Designing a minibinder against D,D-heptose 1,7-bisphosphate phosphatase

An arginine on a helix is the landmark of this site on the D,D-heptose 1,7-bisphosphate phosphatase of Actinomycetes. The loops around it offer further arginines, a tyrosine, a histidine and several glycines and prolines.

The target sequence is: MSEPVTIPPARPDALWDIVFLDRDGTLNERVVGGYVDDPERVVLLPGAAGAVARLNAAGLPVVVVTNQRGLATGRLSEEQYAAVTARIADLLAARGAWIDATFVCRHDHGQCDCRKPADGLFRQALAAAPWADPARCVMVGDMPGDVAPARGLGITAYQLGTDVPDLAATVERILR

The 64-residue minibinder starts as: QLSDAEYAEEVEKAVTRYVEKGDYEAAVELYLEVKKDEAKFPELLDKMIDALDGYLGFDEIVQQ

Modelled complex:
Amino acid sequence: MSEPVTIPPARPDALWDIVFLDRDGTLNERVVGGYVDDPERVVLLPGAAGAVARLNAAGLPVVVVTNQRGLATGRLSEEQYAAVTARIADLLAARGAWIDATFVCRHDHGQCDCRKPADGLFRQALAAAPWADPARCVMVGDMPGDVAPARGLGITAYQLGTDVPDLAATVERILR
Amino acid sequence: QLSDAEYAEEVEKAVTRYVEKGDYEAAVELYLEVKKDEAKFPELLDKMIDALDGYLGFDEIVQQ
């Protein structure tokens, strides 16, 4: 059996309990119609690493929630996923930033309750963080399917390109 | 007249352009058209499904 993911608690006087982030299209460039499958081709979005570093410095747990359908279809291997994940962590670490936990949907359509816009990834994270209040959490993603499930749980959510221009601007807003 | 491979390439380009412009309804309509010949274009349909990740209501369409 795999070990449950754990989320460190926010610092005692933190403004928020958890900041949820989508990965592709929020932290790094998305591959439309495909997968980020080559660590050498990973590109962080402008200002993303600095934004995560600011969340880290504010004592906020940063939790990624991501759909990775390619793992179910065989178009993305676990080795490729792990290599890309490690590369994103390295690029963040070069800017003094880190992700505290990741929740991944590895399923195809109709096989689960976790694939966004279903809310299962958020429910898994909240189950791992019983100290967190959804009303004190934030979600940032680039698609309606990222933000709708968060909002349905009472989580404050920002859609990039609609509510806010980018992750850096969002972090400026939520840390005021 | 386009070969199947040429057709699939042109459809893939079109769906990418629609998604990049935020015209998800046009991308979904194109998906439904290709799905009529699902057995003929399985790889193209997979790419289109992935291109539409995050569009609300699309999961329900795929499961039909």

All structures here are computed, and changes in binding are judged by a predicted interface score rather than by experiment.

At the start, the binder's third helix sets Asp46 against target Arg69 and Arg75, and Asp50 against target Arg69 and Tyr35. The following loop and fourth helix reach target Asn67, His109, Arg115 and Pro117, while the first two helices touch target Val32 and Met143.

The first design combines Asp53Ser and Leu56Ile and is far inferior by the score. Binder Asp53 ordinarily hydrogen-bonds to target Asn67 and pairs with Arg115, while binder Leu56 rests on target Pro117, Pro144, Gly145 and Ala148. The variant cannot be placed reliably, so its contacts are unknown and neither swap can be singled out.

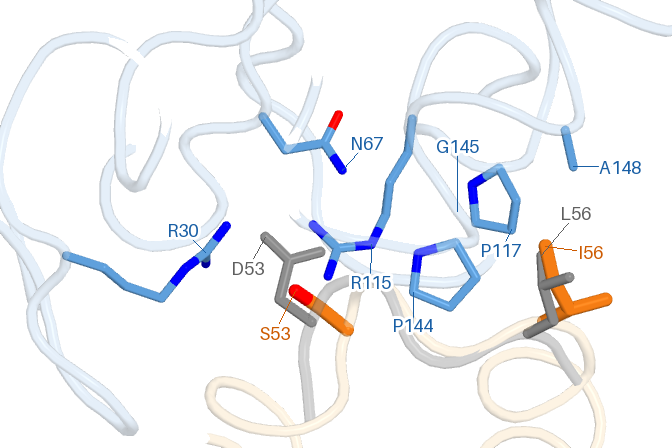
Leu56Ile and Asp53Ser near target Asn67, Arg115 and Pro144, with old side chains gray, new ones orange and target residues blue. In every panel, a dashed line is a polar contact in that particular model; the text goes by what most predictions agree on, which may be fewer bonds.

Asp53Glu with Asp59Glu is superior by the score and becomes the working design. Both acids grow by one carbon. Binder Glu53 keeps the hydrogen bond to target Asn67 and lies against it, but gives up the Arg115 salt bridge. Binder Glu59 holds target Arg115 and Pro117 while releasing His109. With several contacts lost, the structure does not readily explain the gain.

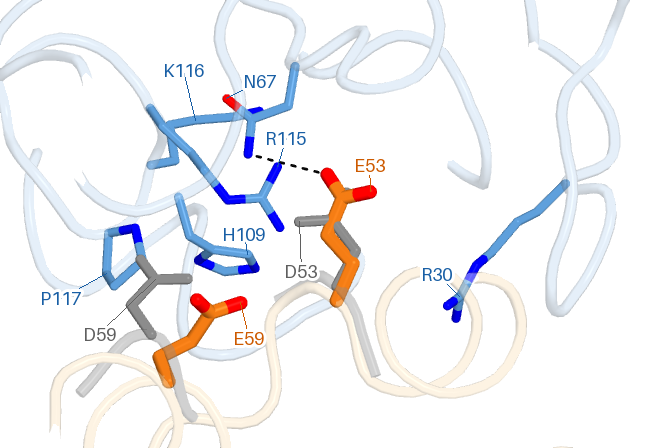
Asp59Glu and Asp53Glu with target Asn67, His109, Arg115 and Pro117.

Val62Tyr alone leaves the score about level and is not kept. Where the valine simply leans on target His109, the tyrosine also meets Arg115 and hydrogen-bonds to Arg69 and Asp108. Extra contacts need not mean stronger predicted binding.

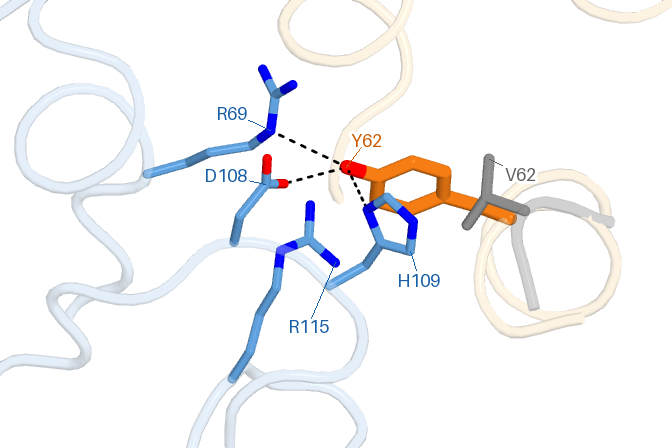
Val62Tyr among target Arg69, Asp108, His109 and Arg115.

Together, Ile49Tyr, Asp50Leu, Gly54Gln and Leu56Ile give a far inferior design, with no trustworthy placement. Leucine cannot reproduce binder Asp50's polar bonds to target Tyr35 and Arg69. Binder Gly54 normally bonds backbone to backbone with target Gly145, where a side chain might be awkward. Either could matter, as could the other two swaps.

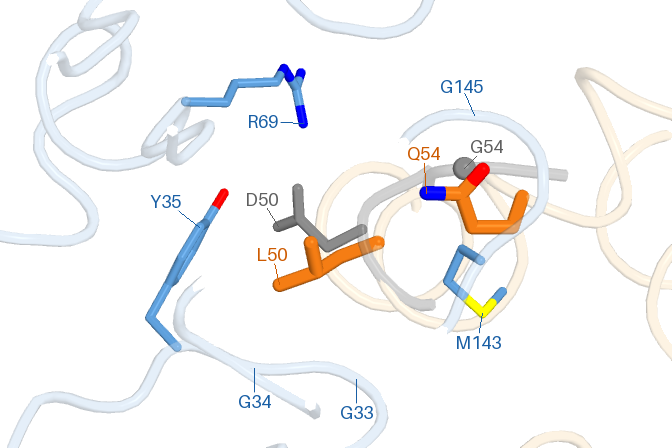
Asp50Leu and Gly54Gln near target Tyr35, Arg69 and Gly145.

The single swap Asp50Asn is superior by the score and is carried forward. The amide trades the salt bridge with target Arg69 for a hydrogen bond, preserving the contacts with Arg30, Gly33 and Tyr35. Nearby, binder Asp46 gains a hydrogen bond to target Tyr35, and binder Lys47 leaves the like charge of target Arg75 for Gly33. Position 50 apparently needs hydrogen bonding more than charge.

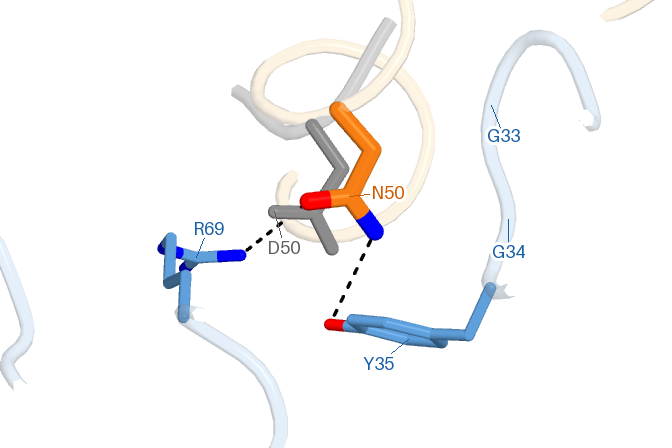
Asp50Asn beside target Gly33, Gly34, Tyr35 and Arg69.

With Asp46Met and Glu53Asn, the design is far inferior. Methionine cannot make binder Asp46's salt bridges to target Arg69 and Arg75, and the shorter asparagine may miss Glu53's target partner, Asn67. Both explanations are inferences, since no dependable complex emerges.

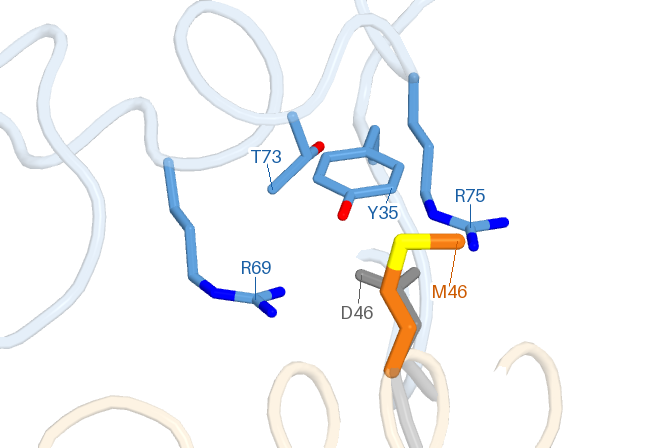
Asp46Met, laid onto the earlier design's pose, with target Tyr35, Arg69 and Arg75.

Ala51Leu plus Glu59Arg is also far inferior by the score, and its placement is uncertain. Binder Ala51 makes a backbone hydrogen bond with target Arg30, which added bulk could disturb. At binder position 59, a positive charge replaces the acid paired with target Arg115.

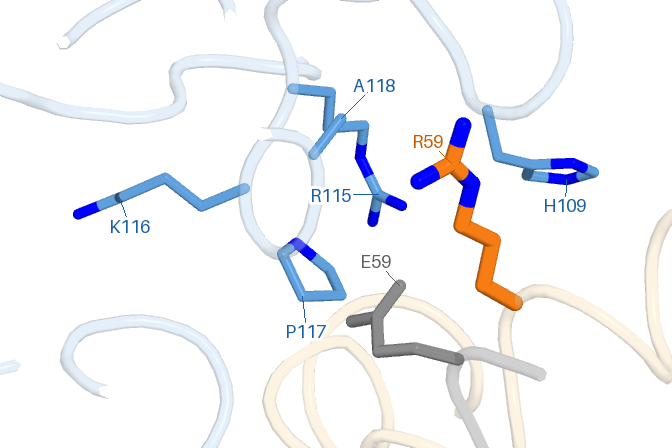
Glu59Arg near target His109, Arg115, Lys116 and Pro117.

A design bearing Val19Ala, Glu43Arg, Asp46Glu and Asn50Leu comes out far inferior. Binder Ala19 loses target Val32, and binder Arg43 brings a like charge near target Arg75. Binder Glu46 still pairs with target Arg69, but no longer with Arg75. Binder Leu50 covers target Gly33 to Tyr35 without the asparagine's hydrogen bonds. Contacts with target Met143, Arg30 and Asn67 go too, so the damage may be shared.

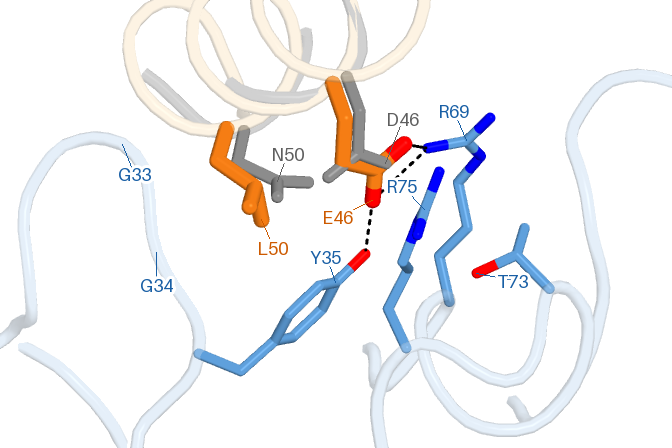
Asn50Leu and Asp46Glu with target Gly33, Tyr35, Arg69 and Arg75.

Glu20Arg, Glu43Asp, Val62Tyr and Gln63Asn together are superior by the score, and all four enter the working design. Binder Asp43 forms a salt bridge with target Arg75, which the glutamate only grazes. Binder Tyr62 hydrogen-bonds to target Arg69, Asp108 and His109, while binder Arg20 and Asn63 make only glancing contact. Since the tyrosine alone changes little in an earlier design, the new salt bridge is a tempting explanation, but nothing isolates it.

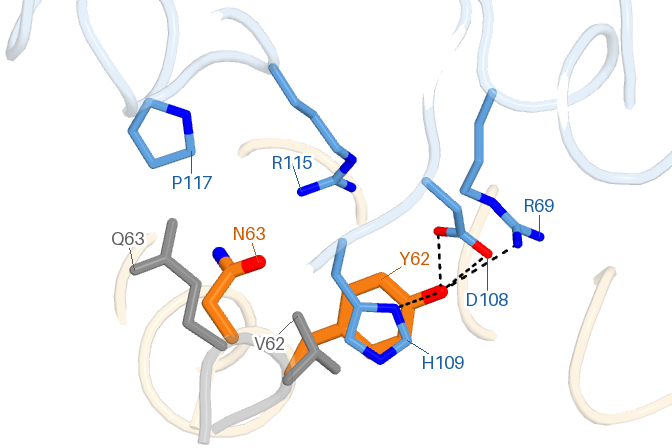
Val62Tyr and Gln63Asn near target Arg69, Asp108, His109 and Arg115.

Glu59Arg, now by itself, is far inferior by the score. The arginine still touches target Pro117, but the Arg115 salt bridge disappears, and binder Tyr62 loses its hydrogen bonds to the target. Reversing the charge beside a target arginine seems to unsettle the neighbouring contacts as well.

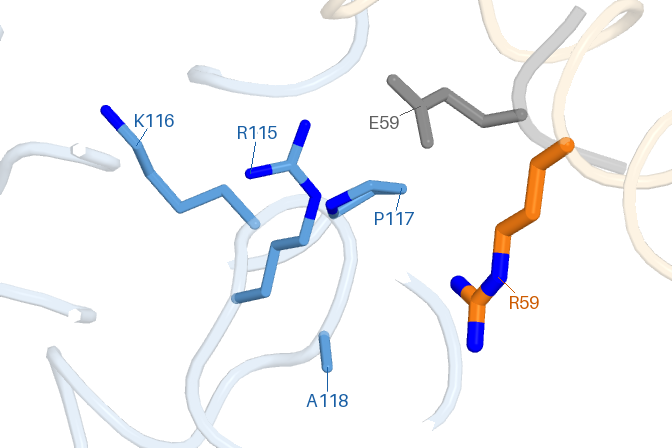
Glu59Arg beside target Arg115, Lys116, Pro117 and Ala118.

Tyr55Ile yields a far inferior design. Either side chain at this binder loop position only brushes target Met143, and the one contact lost is between binder Tyr62 and target Arg115. That hardly explains so large a drop; perhaps the tyrosine supports the loop's shape.

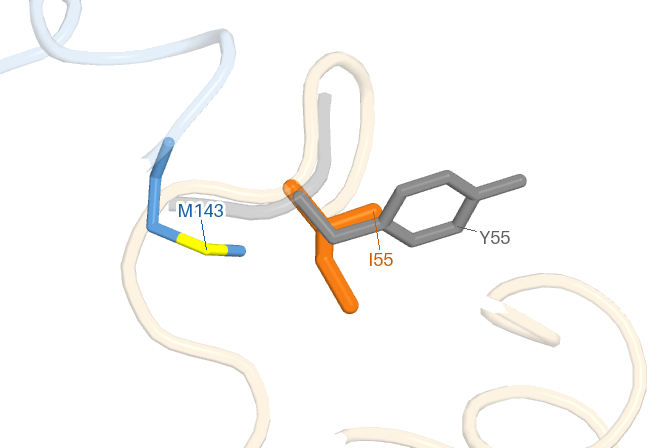
Tyr55Ile next to target Met143.

The pair Glu59Gln and Tyr62Thr is far inferior by the score. Binder Gln59 stays on target Pro117 but has no charge to offer Arg115. Binder Thr62 holds target His109 yet falls short of Arg69, Asp108 and Arg115. This fits a need for an acid at 59, although the smaller residue at 62 may contribute.

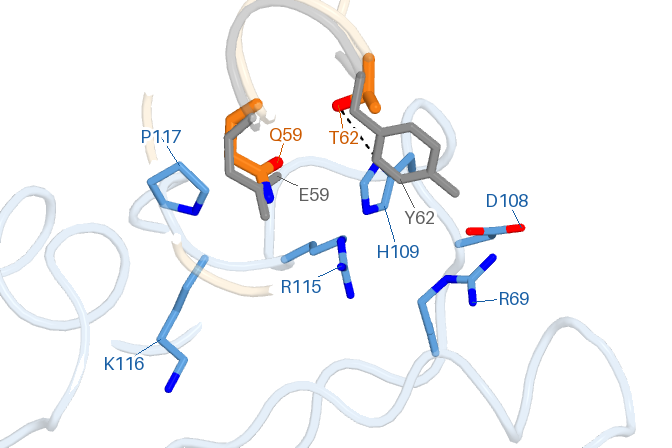
Tyr62Thr and Glu59Gln with target Arg69, Asp108, His109 and Arg115.

Combining Asp46Trp with Tyr62Ser proves far inferior and leaves the binder without a convincing position. A bulky neutral ring replaces the acid that engages target Arg69 and Arg75, and serine is probably too short to span the tyrosine's contacts.

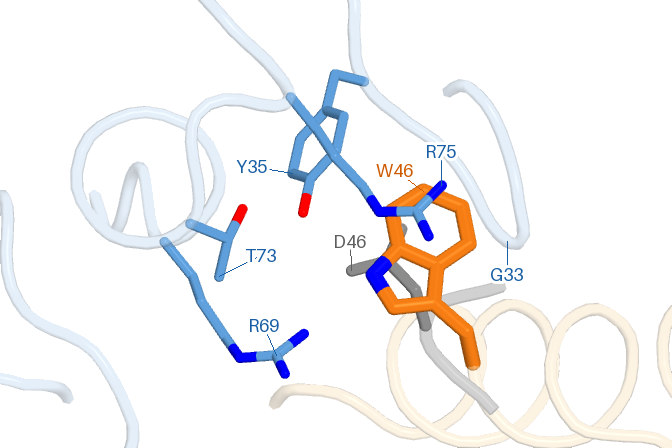
Asp46Trp among target Tyr35, Arg69, Thr73 and Arg75.

Lys21Gln, Asp46Asn, Tyr62Val and Asn63Gln make a design that is far inferior by the score. Binder Asn46 hydrogen-bonds to target Tyr35 and Arg69 but forfeits the salt bridges, and binder Val62 retains only its packing against target His109. Neither glutamine has a steady target partner. The acid-to-amide swap that helps at 50 may therefore hurt at 46, though the accompanying swaps cloud the comparison.

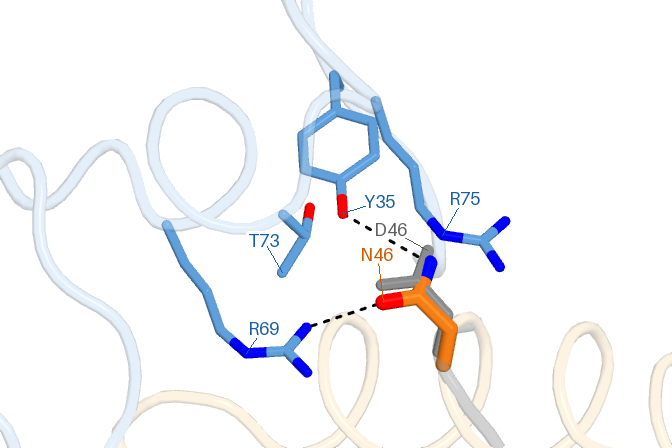
Asp46Asn with target Tyr35, Arg69, Thr73 and Arg75.

Val19Tyr with Leu56Asn is inferior to the working design. In the first helix, binder Tyr19 keeps target Val32 and adds a hydrogen bond to Arg30. Binder Asn56 stays against target Pro144 but loses Pro117. Putting an amide on these nonpolar rings may cost more than any gain from the tyrosine.

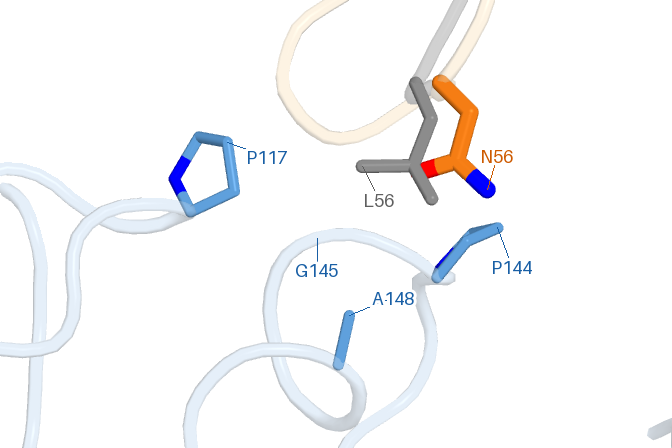
Leu56Asn near target Pro117, Pro144, Gly145 and Ala148.

A design with Tyr24Leu, Pro42Lys, Asn50Asp and Tyr62Ile is inferior by the score. Binder Leu24 loses target Met143, and binder Lys42 finds no lasting contact. Binder Asp50 restores the salt bridge to target Arg69, undoing an earlier favourable swap. Binder Ile62 holds only target His109, through packing and a backbone hydrogen bond. The individual costs cannot be separated.

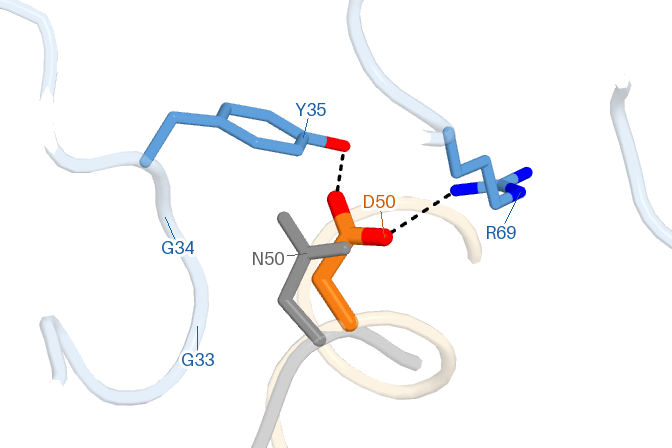
Asn50Asp beside target Gly33, Gly34, Tyr35 and Arg69.

The best design overall carries Glu20Arg, Glu43Asp, Asp50Asn, Asp53Glu, Asp59Glu, Val62Tyr and Gln63Asn. It is far superior to the start by the score, and its interface is confidently predicted.

Its sequence is: QLSDAEYAEEVEKAVTRYVRKGDYEAAVELYLEVKKDEAKFPDLLDKMINALEGYLGFEEIYNQ

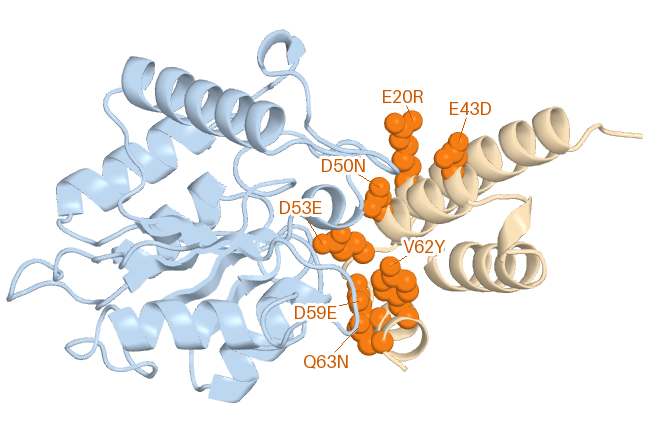
The final complex, with the target pale blue, the binder pale orange and side chains that differ from the start as orange spheres.

The predictions favor a binder that meets this target's arginines with well-placed acids: Asp46 for target Arg69 and Arg75, Glu59 for target Arg115, and possibly Asp43 for target Arg75. Binder position 50 does best with a neutral asparagine, hydrogen-bonded to target Tyr35 and Arg69. In the binder's loop, the favored arrangement has Glu53 reaching target Asn67, Gly54 meeting the target backbone, and Tyr55 retained despite its slight contact. Binder Val19, Tyr24 and Leu56 cover target Val32, Met143 and the prolines respectively, and binder Tyr62 is well connected around target His109, though the separate value of each is unproven. The clearest things to avoid are a positive charge at 59 and isoleucine at 55. On the evidence of combined swaps, the predictions also disfavor removing the acid at 46, putting leucine at 50, and making 53 short and neutral.